# Nanobody mutations against a mitochondrial inner membrane protease subunit

The target is a mitochondrial inner membrane protease subunit from Pancrustacea.

Target sequence: MNRITNVRIYARKCVGPSMEPTIYSDNIVFAEHLSAQFQKIKRGDIIITQSPFNPKHNICKRVIAIPGDKVRKGFFSQIVPKGHVWLEGDNKYNSFDSWNYGPVPQGLIRGRVVCRIWPLSQIKLLTNSTKSNV

Starting nanobody, numbered sequentially: QVQLVESGGGLVQPGGRLRLSCAASGFIFSIGSIQWYRQSPGTERELVAAIYSLVGTTDYGDSVKGRFTISRDNAKTTVYLEMNSLKPEDTATYYCSAITEEGQYWGRGTQVTVSS

A model of the two together, with the target as the first chain:
Amino acid sequence: MNRITNVRIYARKCVGPSMEPTIYSDNIVFAEHLSAQFQKIKRGDIIITQSPFNPKHNICKRVIAIPGDKVRKGFFSQIVPKGHVWLEGDNKYNSFDSWNYGPVPQGLIRGRVVCRIWPLSQIKLLTNSTKSNV
Amino acid sequence: QVQLVESGGGLVQPGGRLRLSCAASGFIFSIGSIQWYRQSPGTERELVAAIYSLVGTTDYGDSVKGRFTISRDNAKTTVYLEMNSLKPEDTATYYCSAITEEGQYWGRGTQVTVSS
Repeated sequence: MNRITNVRIYARKCVGPSMEPTIYSDNIVFAEHLSAQFQKIKRGDIIITQSPFNPKHNICKRVIAIPGDKVRKGFFSQIVPKGHVWLEGDNKYNSFDSWNYGPVPQGLIRGRVVCRIWPLSQIKLLTNSTKSNV
Repeated sequence: QVQLVESGGGLVQPGGRLRLSCAASGFIFSIGSIQWYRQSPGTERELVAAIYSLVGTTDYGDSVKGRFTISRDNAKTTVYLEMNSLKPEDTATYYCSAITEEGQYWGRGTQVTVSS
């Protein structure tokens, strides 16, 4: 597509179970970095970001909350600060995410996941996926 | 490399109380959360309670809210589950789990039986 020449799309292997069943550990995804560059990350986007816990690692998570949103778990709640996002894995039982390290600065976000491309039997567009893929 | 050992299970009458312990060893600084799960025969494991490294935030399953309390010792090596007002429906094997960036670790479980 001619329109894509200004969009840097790159392939990335997602490792770990935290985005199951949306993205399995051996899946490969395409991601674009323009949404992160222009701070256009929206609630529901799947992103690749530098881990705030281990800066040498990139991780793949869903944006659950954006600045001004309130996140809640049990009796606890927190409002997401300006310049941050709240990240959670789709795997509710095995995710190391913002409930462990808090809100994540938007400057750590590397890109937005567009689609799952490997294995070929599991190709799926993920860009309109505030809908459940389970 | 995290090892977890549960203790404190047993037989108790309805309305009674128990305190479960989960002792963690190994790379405990890598633990982001400790979670208690339970499983009755023929059912899937269900989350009972969790304590997260983010300011010790806690969460509870709906069926145990107000009756169970999760807490952590000062050294962060042991996590407790205080179980009050126990019901026969709480009968299960209780498992401690540690979530790290590298993976999830499980203990062997401890049996809790609530019967009259």

All structures and binding changes here come from a model's assessment of predicted interfaces, not from measurement.

## CDR2 and its neighboring loops

The first design, p.Tyr52Met/p.Thr57Gly, leaves predicted affinity essentially unchanged. Binder Met52 lies against target Lys73 and Trp99 as the tyrosine did, while Gly57 gives up threonine's contacts with target Phe76 and Trp99. Binder Asp59 loses its salt bridge to target Lys73, perhaps offset by binder Ile31 settling against target Phe53 and Phe96. The starting nanobody remains the incumbent.

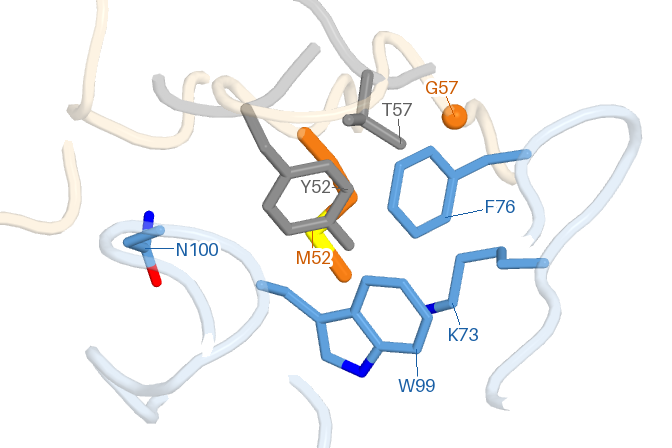
Binder p.Tyr52Met/p.Thr57Gly near target Lys73, Phe76 and Trp99, with old side chains gray, new ones orange and target residues blue. Each close-up shows one of several predicted models, with close polar atoms joined by dashes; the text follows the consensus of the predictions, so the two can differ.

With p.Tyr52Arg/p.Val55Gly, predicted affinity increases greatly. Binder Arg52 keeps tyrosine's contact with target Trp99 and trades the one with Lys73 for a hydrogen bond to the Lys92 backbone. Binder Gly55 only grazes target Phe76, where valine rested. Arginine's reach or glycine's flexibility could be responsible, and both are carried forward.

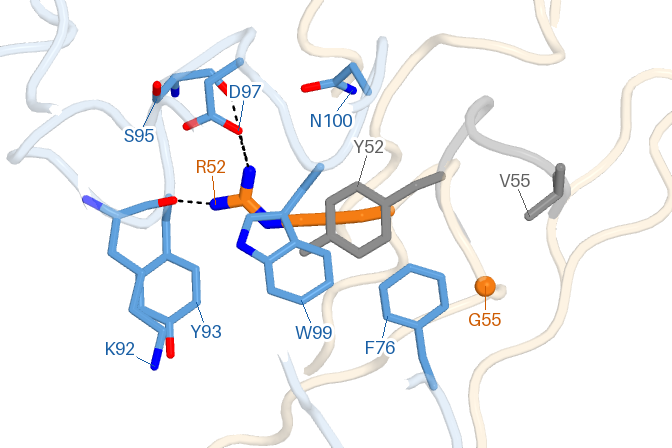
Binder p.Tyr52Arg/p.Val55Gly near target Phe76, Lys92 and Trp99.

In CDR3, p.Ile99Leu/p.Glu101Leu makes a far poorer predicted binder. In the incumbent, binder Ile99 lies along target Asn94, Ser95 and Phe96, and Glu101 hydrogen-bonds to target Ser51. Leucine branches differently from isoleucine and cannot supply glutamate's bond, but no reliable pose emerges to show which matters.

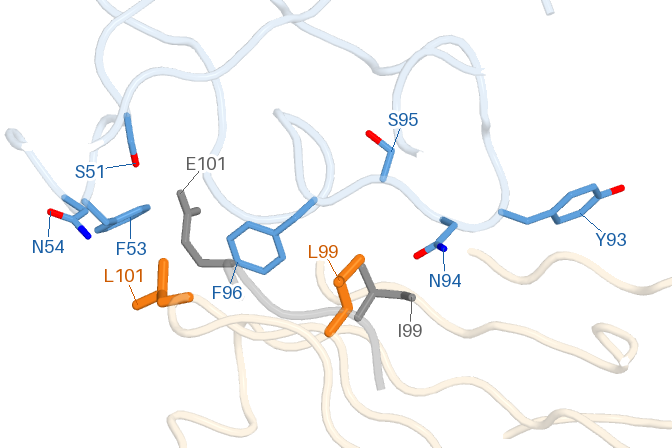
Binder p.Ile99Leu/p.Glu101Leu near target Ser51, Asn94 and Phe96.

The design p.Arg52Lys/p.Leu54Asn is much less likely to bind, by the model, which cannot place it with confidence. Binder Leu54 had nestled among target Phe76, Trp86 and Trp99, an aromatic patch that plausibly suits asparagine poorly. Binder Lys52 keeps arginine's charge but lacks its broad hydrogen-bonding group.

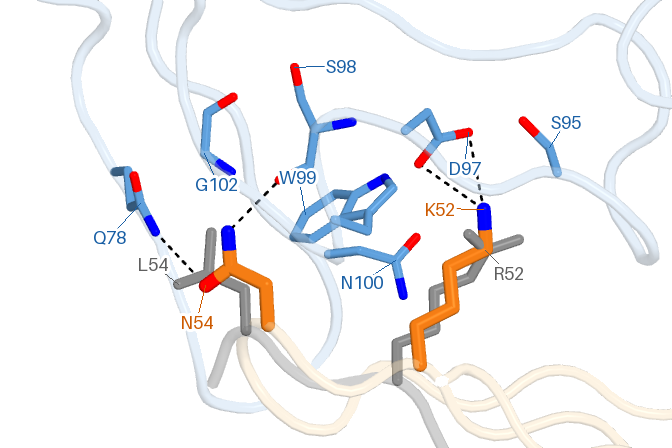
Binder p.Arg52Lys/p.Leu54Asn near target Asp97, Trp99 and Asn100.

Next, p.Ser53Thr/p.Thr100Phe is inferior by the score. Binder Phe100 rests on target Phe96, which threonine only brushed, but Thr53 sits more loosely against target Asn100 than serine did. Binder Ala50 also leaves target Tyr93, and Asp59 loses a salt bridge to target Lys92. The added aromatic contact apparently does not compensate.

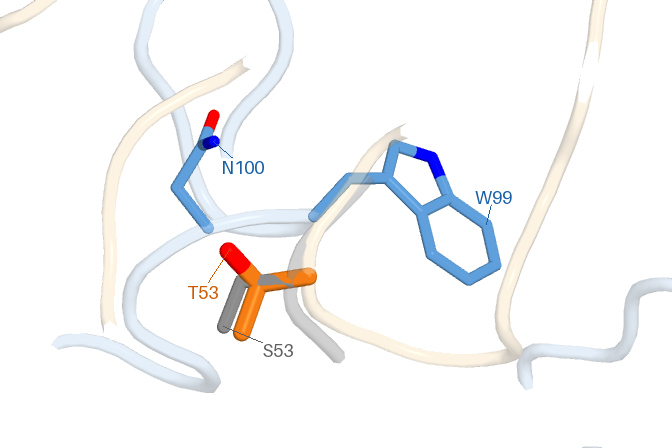
Binder p.Ser53Thr near target Trp99 and Asn100.

The pair p.Ile31Thr/p.Leu54Ile yields a better predicted binder, the new incumbent. In CDR1, binder Thr31 preserves isoleucine's contacts with target Phe53 and Phe96 and its backbone hydrogen bond to Asn100. Binder Ile54 exchanges target Trp86 for Asn100, retaining Phe76 and a backbone-to-backbone bond with Trp99. Its branching may fit better, though these similar contacts do little to explain the gain.

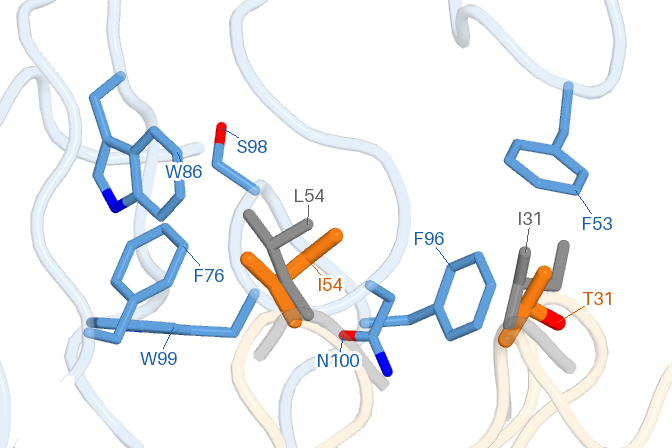
Binder p.Ile31Thr/p.Leu54Ile near target Phe53, Phe76, Phe96 and Trp99.

## Around target Tyr93 and Lys73

Predicted affinity decreases sharply with p.Gln35Thr/p.Thr100Ile. Binder Gln35 lay against target Tyr93 and hydrogen-bonded to its backbone, whereas the shorter threonine scarcely reaches it. Binder position 100 stays marginal to target Phe96. The lost bond is the likelier cause, and a new salt bridge from binder Arg52 to target Asp97 does not rescue the design.

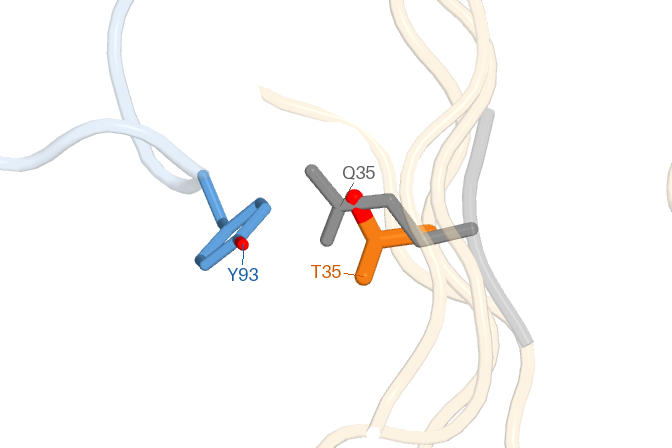
Binder p.Gln35Thr beside target Tyr93.

The model predicts p.Thr31Gln/p.Thr57Asp to be very harmful. Binder Gln31 keeps threonine's contacts. Binder Asp57 turns a simple contact with target Lys73 into a salt bridge, but Asp59 loses its own bridge to that lysine and Ala50 leaves target Tyr93. The neighboring aspartates may compete for one partner.

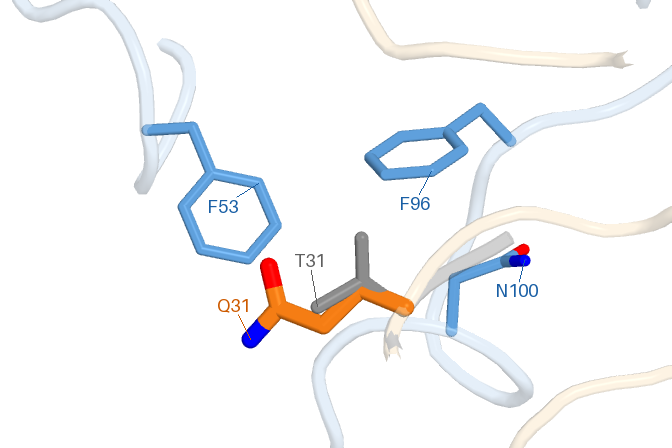
Binder p.Thr31Gln near target Phe53, Phe96 and Asn100.

By the score, p.Ala50Val/p.Arg52Glu is far inferior. Binder Arg52, which in this incumbent sits near the like-charged target Lys92, gives way to a glutamate that pairs with target Lys73. Again binder Asp59 loses that lysine, so the salt bridge merely moves. Binder Val50, perhaps too bulky, loses alanine's contact with target Tyr93.

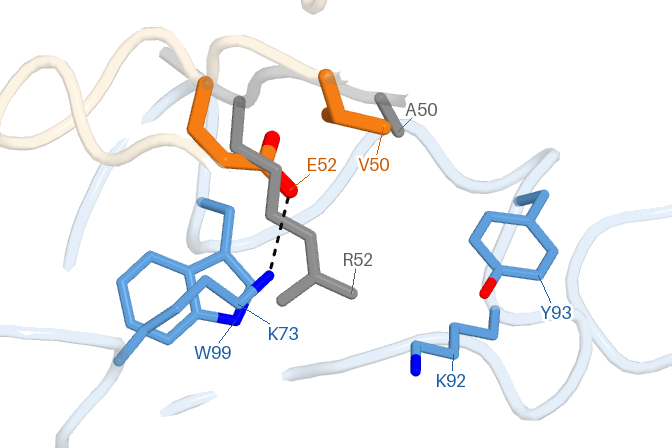
Binder p.Ala50Val/p.Arg52Glu near target Lys73, Lys92 and Tyr93.

The combination p.Ser33Phe/p.Thr58Val is predicted to be harmless but no improvement, so the incumbent stays. Binder Phe33 replaces serine's hydrogen bond to target Asn100 with packing against Tyr93, possibly an even trade. Binder Val58 gives up only a glancing contact with target Lys73.

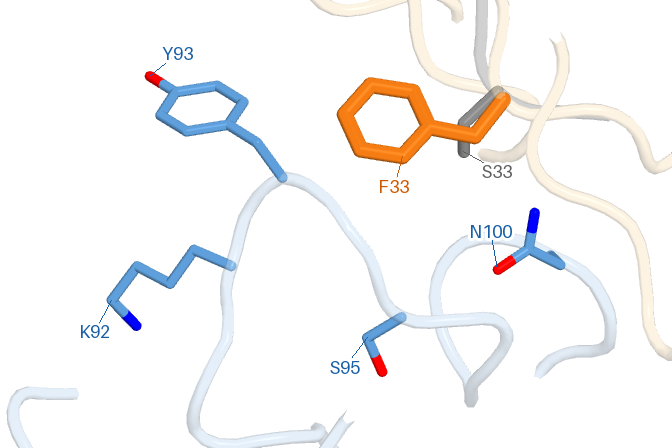
Binder p.Ser33Phe near target Tyr93 and Asn100.

## Along target residues 93 to 102

With p.Ile54Leu/p.Ile99Pro, the nanobody is far less likely to bind, by the model, and has no dependable pose. Leucine at binder position 54 was accommodated earlier, so suspicion falls on Pro99. Proline constrains the backbone and could disrupt the way binder Ile99 lay along target Asn94 to Phe96.

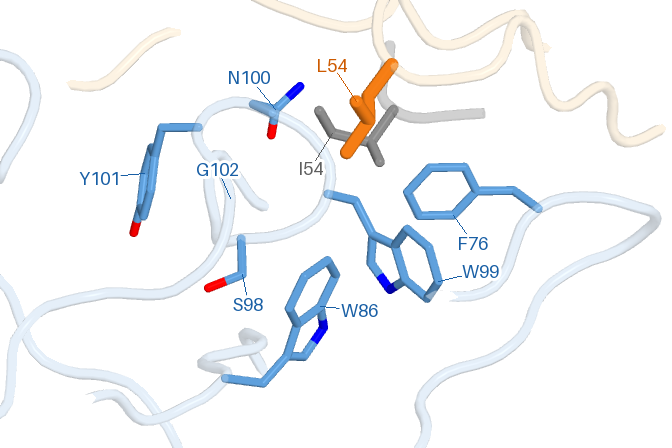
Binder p.Ile54Leu near target Phe76, Trp86 and Trp99.

The design p.Gly32Ala/p.Gln104Arg is superior by the score and becomes the incumbent. Binder Arg104 hydrogen-bonds to the target Tyr93 backbone, where glutamine engaged Asn94. Binder Ala32 skims target Phe96 as well as Asn100, and Ile54 gains contact with target Gly102. Arginine's length or a steadier CDR1 might each contribute.

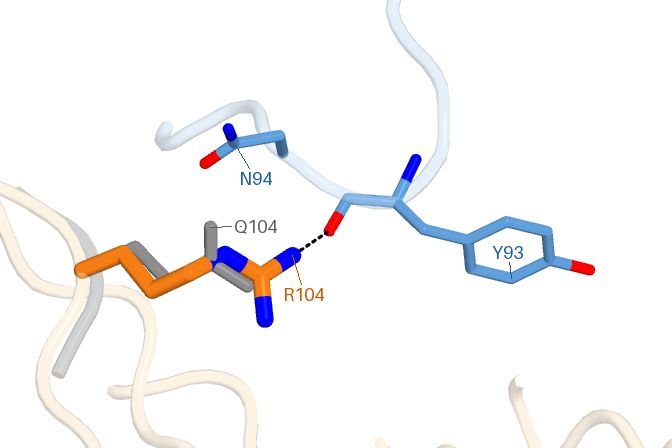
Binder p.Gln104Arg near target Tyr93 and Asn94.

A much poorer predicted binder results from p.Ala32Pro/p.Arg52Gln. Binder Gln52 keeps contact with target Trp99 and removes the positive charge near Lys92. Binder Pro32, however, loses alanine's light contacts, and adjacent Thr31 detaches from target Phe53, Phe96 and Asn100, suggesting that proline distorts CDR1.

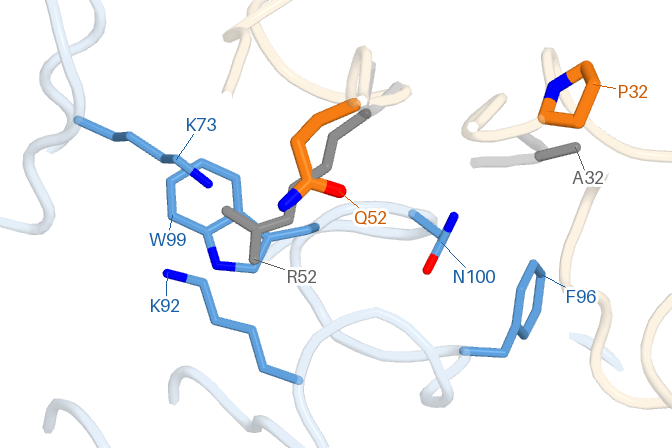
Binder p.Ala32Pro/p.Arg52Gln near target Lys92, Phe96 and Trp99.

For p.Ile54Thr/p.Glu101Val, predicted affinity decreases steeply. The pose shifts, and binder Thr54 only grazes target Tyr101 and Gly102, losing isoleucine's packing on Phe76 and Trp99 and its backbone bond. Binder Val101 keeps target Phe96 but loses Phe53. Threonine is branched like isoleucine, so the aromatic patch may need nonpolar surface too, although valine could share the blame.

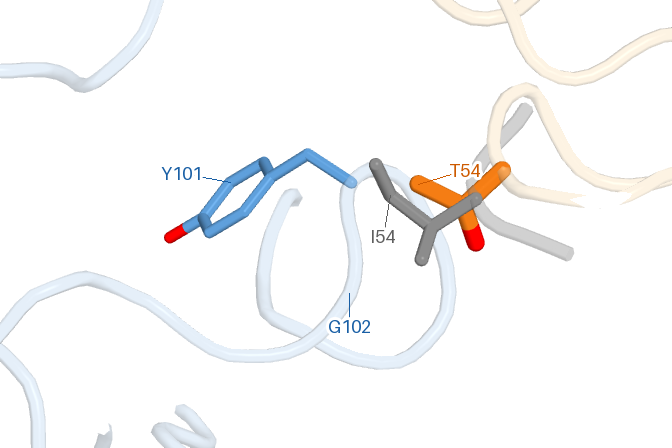
Binder p.Ile54Thr near target Tyr101 and Gly102, with the old binder laid onto the new pose.

The pair p.Asp59Thr/p.Arg104Tyr is predicted to be strongly harmful. Binder Asp59 formed salt bridges with target Lys73 and Lys92 and a hydrogen bond with Tyr93; neutral threonine only rests against Tyr93. Binder Tyr104 leaves the target Tyr93 backbone for that of Asn94 and touches Pro17. These new contacts seem a poor substitute for the lost charge pairing.

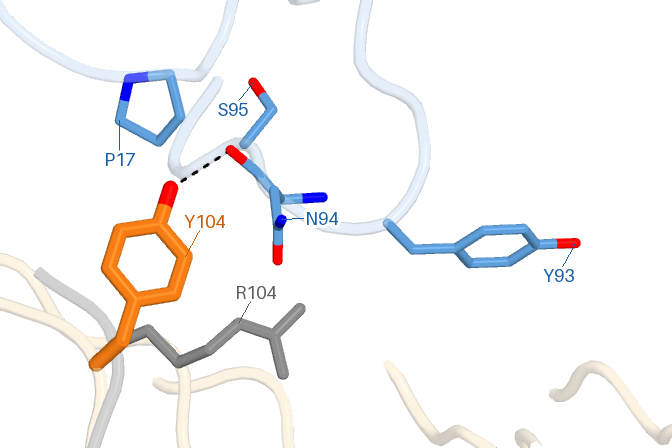
Binder p.Arg104Tyr near target Pro17, Tyr93 and Asn94.

By the model, p.Ile54Ala/p.Arg104Gln is less likely to bind. Binder Ala54 keeps target Phe76, Trp99 and the backbone bond but no longer reaches Asn100 or Gly102. Binder Gln104 returns from target Tyr93 to Asn94. The retained contacts may explain why the decline is milder than in the designs with a polar residue at binder position 54.

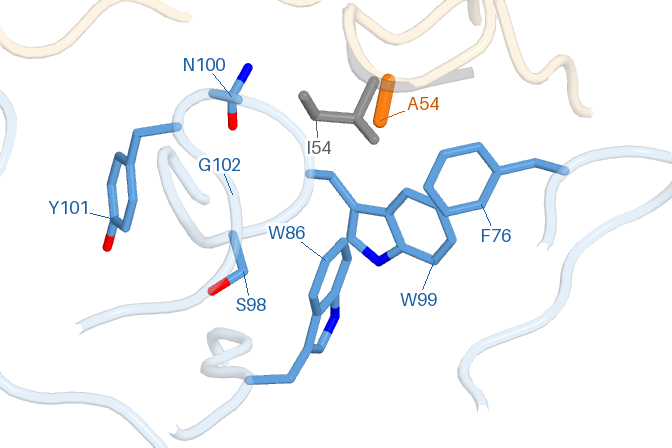
Binder p.Ile54Ala near target Phe76, Trp99, Asn100 and Gly102.

The design p.Ala32Pro/p.Asp59Ser is markedly inferior by the score. With binder Pro32 present, Thr31 again parts from target Phe53, Phe96 and Asn100. Binder Ser59 still touches target Tyr93 but loses aspartate's hydrogen bond to it and the salt bridges to Lys73 and Lys92. Either loss could be costly.

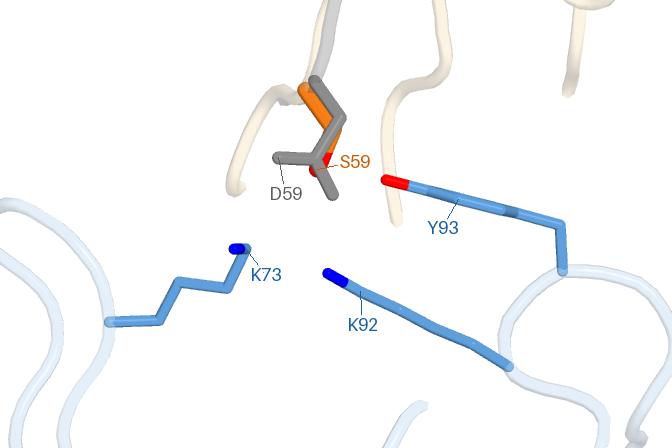
Binder p.Asp59Ser near target Lys73, Lys92 and Tyr93.

Predicted affinity decreases with p.Ser53Gly/p.Thr100Gln. Like the residues they replace, binder Gly53 only skims target Trp99 and Asn100, and Gln100 only skims target Phe96. The effect may be indirect, since binder Thr31 loses its packing against target Phe53 and Phe96.

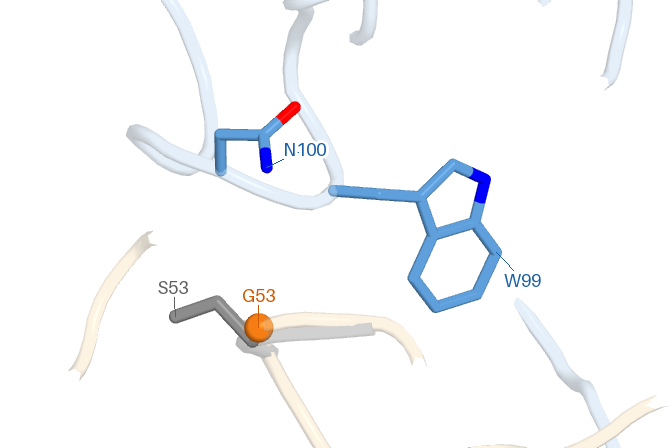
Binder p.Ser53Gly near target Trp99 and Asn100.

## The whole interface

The best design is the last incumbent, a far better predicted binder than the start, with a confidently modelled interface. It carries p.Ile31Thr/p.Gly32Ala/p.Tyr52Arg/p.Leu54Ile/p.Val55Gly/p.Gln104Arg.

Final sequence: QVQLVESGGGLVQPGGRLRLSCAASGFIFSTASIQWYRQSPGTERELVAAIRSIGGTTDYGDSVKGRFTISRDNAKTTVYLEMNSLKPEDTATYYCSAITEEGRYWGRGTQVTVSS

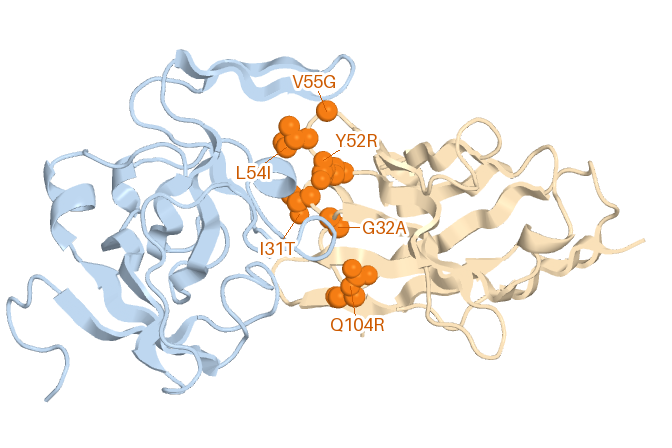
The final complex, with the target pale blue, the binder pale orange and side chains that differ from the start as orange spheres.

Because mutations came in pairs, single-position preferences are inferences. The predictions favor covering the target's aromatic residues. Binder position 54 does best with a branched nonpolar side chain against target Phe76 and Trp99, with Arg52 also on Trp99 and glycine at 55. Around target Phe53 and Phe96, they favor binder Thr31, Ile99 and Glu101, with a small residue such as alanine at 32.

At target Tyr93, the predictions favor a compact binder Ala50 and long hydrogen-bond donors, Gln35 and Arg104, that reach its backbone. Binder Asp59 supplies the negative charge for target Lys73 and Lys92.

They disfavor proline at binder positions 32 and 99, polar residues at 54, a neutral residue at 59, and extra acids at 52 or 57 that take target Lys73 away from binder Asp59. New contacts that come at the expense of these are generally not predicted to help.